# Mutations in a minibinder for 2-C-methyl-D-erythritol 2,4-cyclodiphosphate synthase

The target was a bacterial 2-C-methyl-D-erythritol 2,4-cyclodiphosphate synthase.

Target sequence: MRIGMGYDVHRLTEDRKLILGGVSIPYEKGLLGHSDADVLVHAIMDALLGAAALGDIGQHFPDTDPRYEGASSIELLRKVGELLEENLYMIGNIDATVIAQRPKLAPYREQMTDNIANALGIEKQQINIKATTEEGLGFTGSGEGISAQAVAMLLTAENYKSYDVAQPSGCGGCGGCPNQAGQNNEF

Starting binder: GNDTIPELVIKSLKLIKGMPPKDAARAMKELKRLVKAGNKDGLAFLLETVKRMDRRRRREAAAAQ

A model of the two together, with the target as the first chain:
């Protein structure tokens, strides 16, 4: 098993869309950044890359690379999923928390889950998205920004040990030798 | 599951031969390592990984048409 974590934060500002987990959320402010500033997806990408020891989002998707200009964070997440497959990893599970005083995120969590699961090619039960506040404290509690953190677990072939070496227990476990044929022999 | 080690190897080799050279080399290295270790469950895991890569490649080819 391999474990990674990710953390990201963006400032809330006027005249930007608020996008979290690939969902455009109605709100008076949005997150400031070079991309769509999807802080939740960014934290998940860094958790996955960290678990794989493949660096971070900035190393794979630099702001200066024209190949990714205009790409949504969900599209980049799909590419992270492809990179994991190419490196022979499978995702075990993801647990993520969005830290935001406002807006309330509960109505959007299911769609966020669907978007992320589809991008990574995993089942909904492999990802959990939580939302919480900071009790009015700090930059998230004052409404200046939104942060997210994520933990991801990856599986490799090293997670498995084989007992395929010839084991006498297969035969020993059948202490009833089938000389019977047991049964069944009227012939 | 029900596949034997040789069956898992054959299924994986069929999919690996369709891969780009870099991906094929990585998968082949892992296949050889798992066979040498006699790791049947690891071979089943590798097969699932190469199946996912193959499905992705097929989707990308279809979208490019």

All structures and binding effects described here were computed, and however reasonable they seem, none was measured.

## Trial 1: R26M, G42A and E60P

The first trial combined R26M in the binder's second helix with G42A and E60P in its third. The starting design had no reliable placement on the target, so the old residues had no identifiable partners.

Predicted binding was reduced, and the starting design was retained. The variant could not be placed reliably either, leaving no contacts to explain the result. Proline tends to disrupt helices, but its effect could not be separated from those of the other mutations.

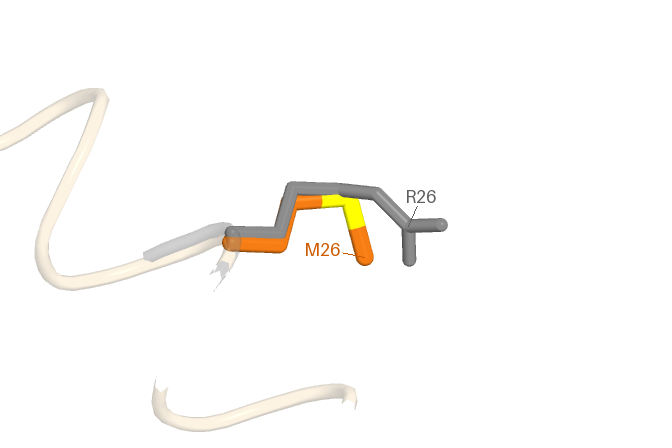
R26M, with the old binder laid onto the new pose and the old side chain in gray and the new in orange; target residues, blue in these close-ups, were too distant to be drawn here. In every panel, a dashed line is a polar contact in that particular model; the text follows the consensus of the predictions, so the two can differ.

## Trial 2: D23I

D23I replaced an acidic residue in the binder's second helix with a branched hydrophobic one. With the starting design's position uncertain, D23 had no known target contact.

The mutation was predicted to boost binding, and the variant became the best design so far. It took up a defined position, with I23 resting against the target's E86. That residue shares a helix with the target's E82 and E85, so removing a negative charge probably eased the approach to an acidic surface. Isoleucine could also lie along the nonpolar part of the glutamate side chain.

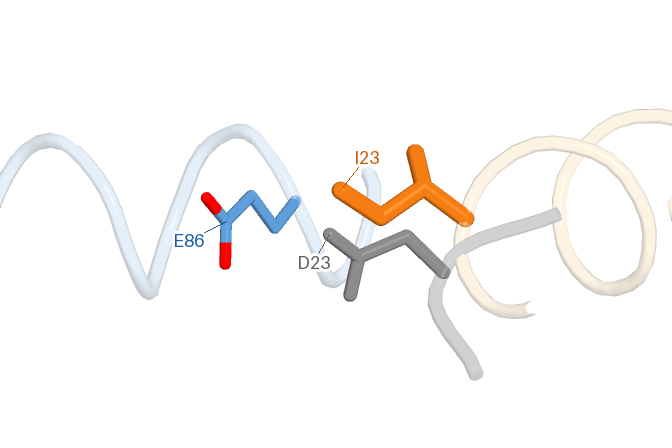
D23I, shown with the target's E86.

## Trial 3: E30M

E30, also in the binder's second helix, lay against L88 in a target loop. This trial changed it to methionine.

Predicted binding was essentially unchanged, and the mutation was not kept. M30 still touched L88 and also reached the target's A157 and E158. Elsewhere, binder L34 met target E158, and binder D41 touched target K161 and hydrogen-bonded to the backbone of S162. Binder E48 lost its contact with target M90. The interface looked broader, but the added contacts brought no clear predicted benefit.

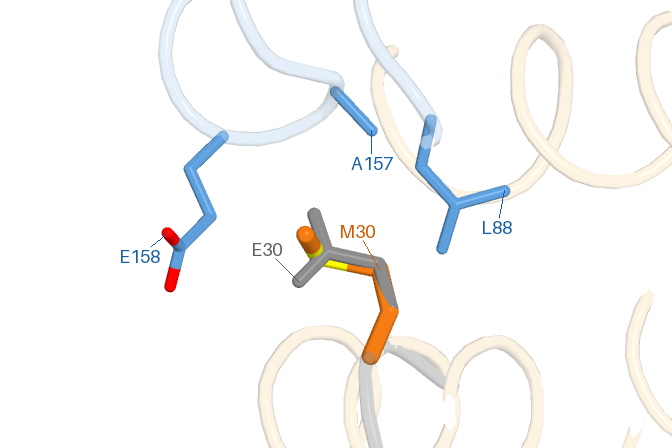
E30M near the target's L88, A157 and E158, with the old binder laid onto the new pose.

## Trial 4: L46E

L46E introduced a negative charge into the binder's third helix, at a position where leucine had been in contact with the target's L88.

By the model, this variant was far less likely to bind, and it was discarded. It no longer had a dependable position on the target. The likely reason was that a contact between leucines shields nonpolar surface from water, whereas a glutamate in the same place would have to shed water with no compensating charge on L88.

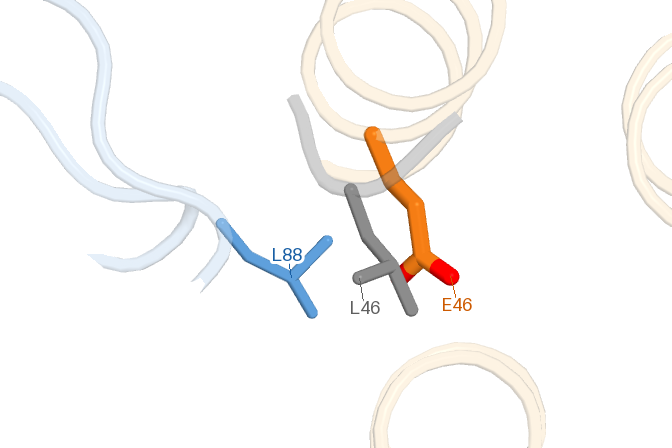
L46E, shown with the target's L88.

## Trial 5: K40E, R52L and M53F

K40E, R52L and M53F all fell in the binder's third helix. K40 had no consistent target contact. R52 formed a salt bridge with the target's E85 and a hydrogen bond to the backbone of G121, while M53 lay against the target's E85 and E86.

Together the mutations were computed to be strongly unfavorable, and none was carried forward. The model could not settle on a bound arrangement. Leucine can make neither of the polar interactions of R52, and a rigid phenylalanine may have fitted less well than a flexible methionine. This trial alone could not apportion the loss.

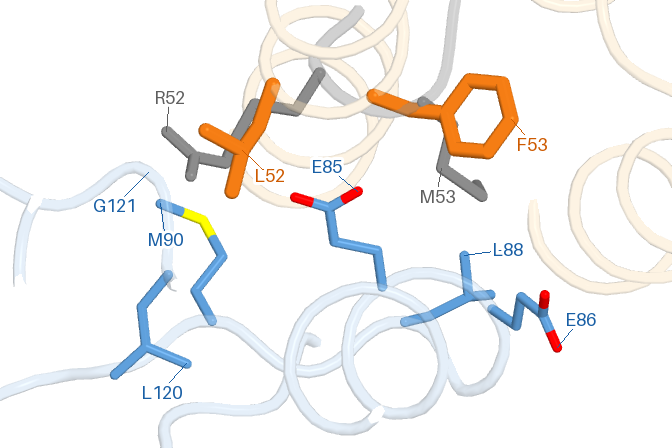
R52L and M53F, shown with the target's E85, E86, L88, M90, L120 and G121.

## Trial 6: K40E

K40E was next tested alone, reversing the charge of a binder residue that had no regular partner on the target.

Predicted binding stayed about the same, so the best design so far kept its lysine. E40 found no lasting contact either. This suggested that the large loss in trial 5 came from R52L, M53F or the two together.

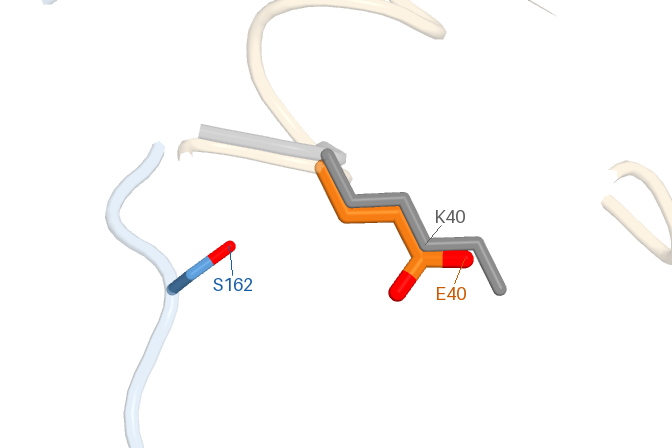
K40E, shown with the target's S162.

## Trial 7: F45Q, T49M and R52V

This trial made F45Q, T49M and R52V along one face of the binder's third helix. F45 sat against the target's M90, L155, T156, A157 and Y160. T49 touched target L88, and R52 engaged target E85 and the backbone of G121.

The combination was predicted to diminish binding sharply and was dropped. No credible complex emerged. The variant had given up both an aromatic ring on a largely nonpolar patch and a salt bridge, and either loss might have been enough. The effect of T49M itself remained unknown.

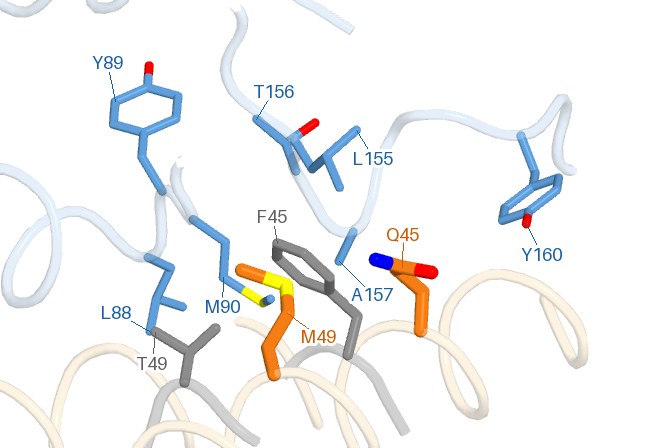
F45Q and T49M, shown with the target's L88, Y89, M90, L155, T156, A157 and Y160.

## Trial 8: F45L

F45L kept binder position 45 hydrophobic but made it smaller. The phenylalanine had spanned the target's strand residues M90 and L155 and the neighboring T156, A157 and Y160.

Predicted binding fell steeply, and F45 stayed. The leucine variant could not be located on the target with any certainty. Since this was the only mutation, hydrophobicity alone appeared insufficient here: the broad, flat ring probably filled the patch in a way leucine could not. F45Q might therefore have accounted for much of the loss in trial 7.

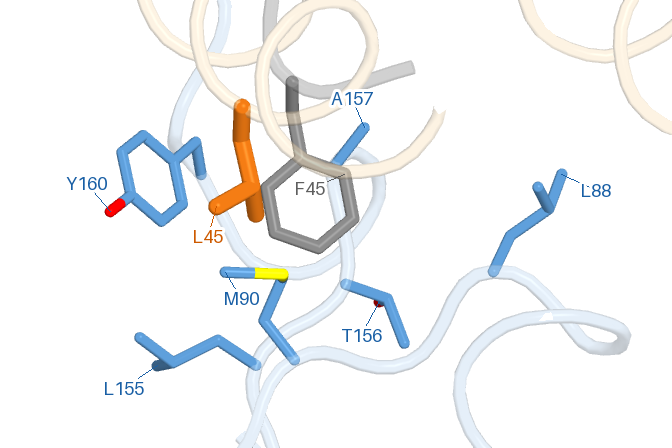
F45L, shown with the target's L88, M90, L155, T156, A157 and Y160.

## Trial 9: A37T

A37T placed a small polar side chain in the binder's second helix, where alanine had made no persistent contact with the target.

The model found the variant about as likely to bind as the best design so far, and it was not adopted. T37 also stayed clear of the target, presumably because it was too short to reach a partner.

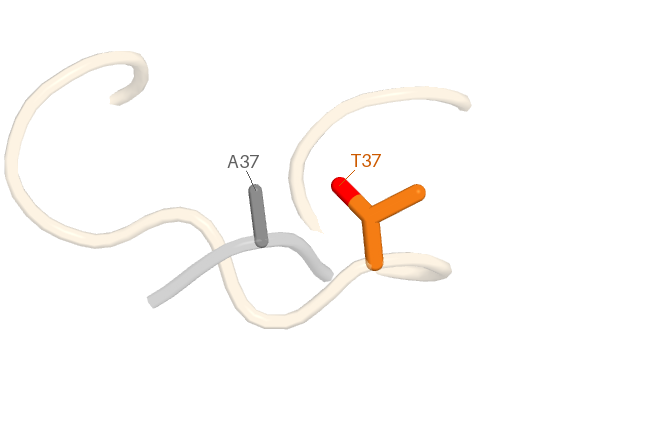
A37T, with no target residue near enough to be drawn.

## Trial 10: L46I

L46I exchanged the binder leucine that touched the target's L88 for its isomer, which branches closer to the backbone.

This mutation was computed to be favorable and joined D23I in the best design so far. I46 maintained the contact with L88, and binder T49 gained one with target E85. The different shape may have seated the third helix more snugly, although the contacts changed too little to establish that. Taken with L46E, the result suggested that the position needed a nonpolar side chain and was sensitive to its shape.

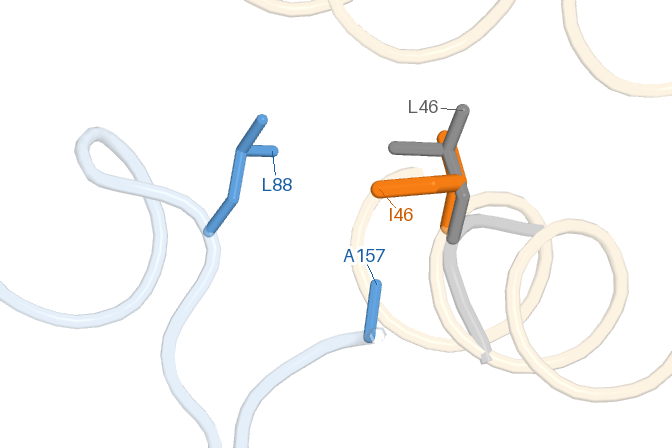
L46I near the target's L88 and A157, with the old binder laid onto the new pose.

## Trial 11: R26D, F45H and R56L

R26D in the binder's second helix was combined with F45H and R56L in the third. R26 hydrogen-bonded to the backbone of the target's E86 and lay along N87 and L88. F45 covered its usual patch, at this stage including target L88 and Y89. R56 formed salt bridges with the target's E82 and E85.

Predicted binding was greatly reduced, and the variant was set aside. Its placement on the target became unreliable. Removing both arginines and adding an aspartate probably suited the acidic helix poorly, while histidine offered a smaller, more polar ring than phenylalanine. No single mutation could be held responsible.

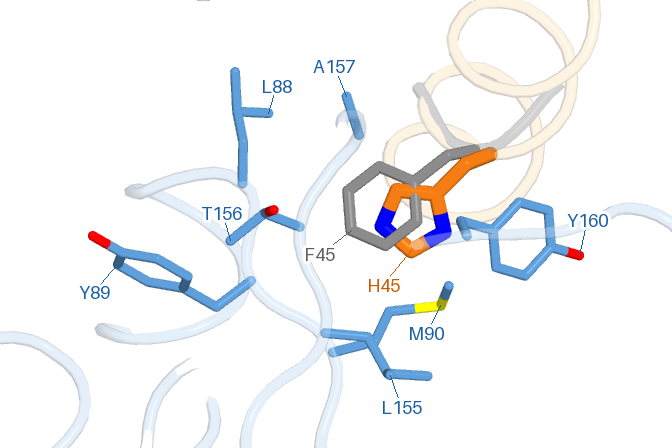
F45H near the target's L88, Y89, M90, L155, T156, A157 and Y160, with the variant laid onto the earlier design's pose.

## Trial 12: T49I

T49, in the binder's third helix, touched the target's E85 and L88. T49I preserved its branching but replaced the hydroxyl with a larger hydrocarbon group.

By the model, the variant was much more likely to bind, and it became the best design so far. I49 kept the earlier contacts and extended to the target's Y89 and M90. It probably filled nonpolar space that threonine had left open, forming a continuous hydrophobic surface with the binder's F45 and I46.

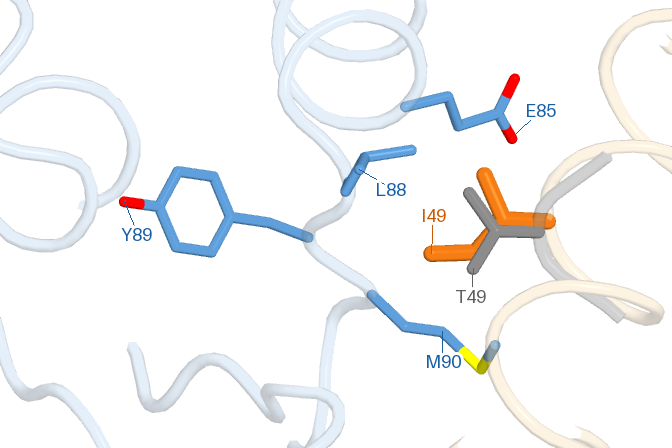
T49I, shown with the target's E85, L88, Y89 and M90.

## Trial 13: G18K, E30M and A37K

G18K in the binder's first helix accompanied E30M and A37K in the second. Neither G18 nor A37 had a stable target contact, and E30 lay against the target's L88.

Predicted binding improved, and all three mutations were carried forward. K37 formed a salt bridge with the target's E158, M30 touched target L88, A157 and E158, and K18 had no regular partner. Binder residues L34, D41 and I46 gained contacts with target E158, Y160 and A157, respectively, while binder F45 lost those with L88 and Y89.

The new salt bridge was a plausible contributor, since lysine has the reach and charge that threonine lacked in trial 9. E30M alone had made little difference in an earlier design, but it might have helped in this setting, as might the added charge of K18. The gain could be credited only to the set.

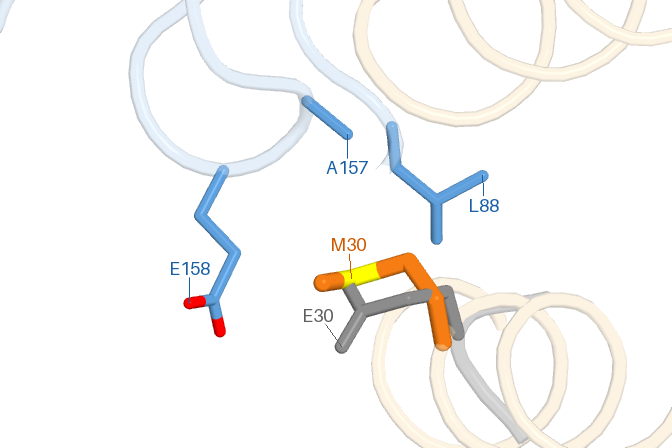
E30M, shown with the target's L88, A157 and E158.

## Trial 14: R26Q, D41Q and I46V

The binder next received R26Q, D41Q and I46V. R26 hydrogen-bonded to the backbone of the target's E86 and touched N87 and L88. D41 rested against target Y160 and K161, and I46 against target L88 and A157.

The set was computed to be unfavorable and was not retained. Q26 made only a hydrogen bond to N87. Q41 just grazed the target's Y160, K161 and S162, while V46 brushed A157 and no longer reached L88. Binder R52 also lost its salt bridge with target E85. The interface seemed to have loosened in several places, with each mutation's share unresolved.

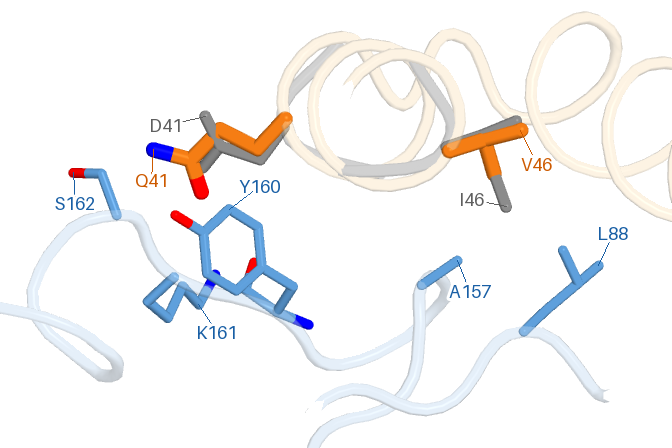
D41Q and I46V, shown with the target's L88, A157, Y160, K161 and S162.

## Trial 15: R26F

R26F put an aromatic ring in place of the binder arginine that lay along the target's N87 and L88 and hydrogen-bonded to the backbone of E86.

The substitution was predicted to diminish binding, so R26 remained. F26 still touched N87 and L88 but could not donate the hydrogen bond. Binder E48 also lost contact with target M90, and binder R56 lost its salt bridge with target E86. Bulk alone apparently did not replace arginine's charge and hydrogen bonding at the end of the acidic helix.

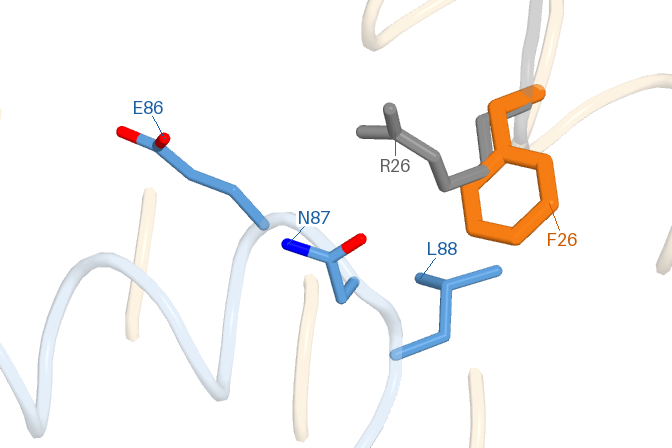
R26F, shown with the target's E86, N87 and L88.

## Trial 16: R56Q

R56, in the binder's third helix, lay against the target's E82 and formed salt bridges with E85 and E86. R56Q made this position neutral while keeping it polar.

The model judged the variant less likely to bind, and it was not kept. Q56 touched E82 and hydrogen-bonded to it, but the salt bridges were gone, as was the contact between binder D41 and target Y160. A neutral hydrogen bond was probably a poor substitute for a positive charge among clustered glutamates.

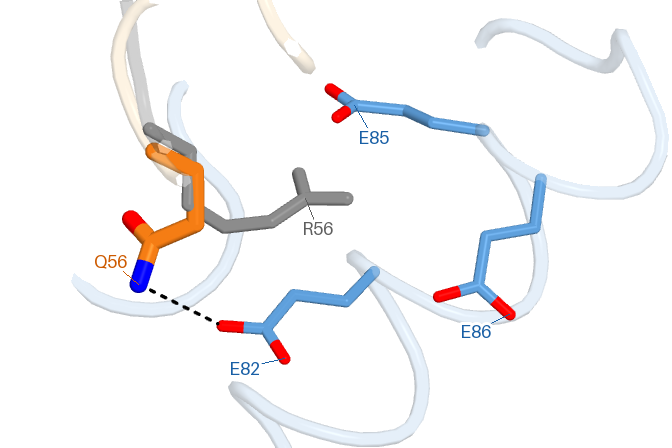
R56Q, shown with the target's E82, E85 and E86.

## The final design

The best design overall came from trial 13 and carried G18K, D23I, E30M, A37K, L46I and T49I. Its predicted binding was far better than that of the starting design, and its interface was modelled with confidence.

Final binder: GNDTIPELVIKSLKLIKKMPPKIAARAMKMLKRLVKKGNKDGLAFILEIVKRMDRRRRREAAAAQ

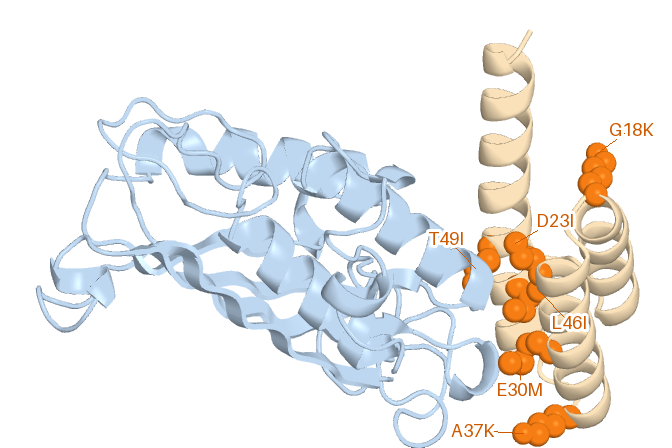
The whole final complex, with the target in pale blue, the binder in pale orange and the side chains that differ from the start as orange spheres.

## What this target wants from a binder

The predictions favored a hydrophobic center, supplied by the binder's third helix, over the target's L88, Y89, M90, L155, A157 and Y160. Binder position 45 did best with phenylalanine, and even leucine was strongly disfavored. Isoleucine was preferred to leucine at 46 and, by a wide margin, to threonine at 49.

Around that center, the predictions favored positive charge facing the target's glutamates. Single mutations supported arginine at binder positions 26 and 56, beside the helix bearing E82, E85 and E86, and isoleucine over aspartate at 23. Binder R52 and M53 against the same helix, and M30 and K37 near target E158, were supported only by combined mutations. Binder R33 also formed a salt bridge with E158 but was never varied. Binder E60 remained close to the like-charged target E82, a possible liability never tested alone.

The changes to avoid, according to the predictions, were shrinking the ring at binder position 45, putting an acid at 46 and removing the positive charge at 26 or 56. Swaps that stayed out of contact with the target, such as K40E and A37T, made little predicted difference.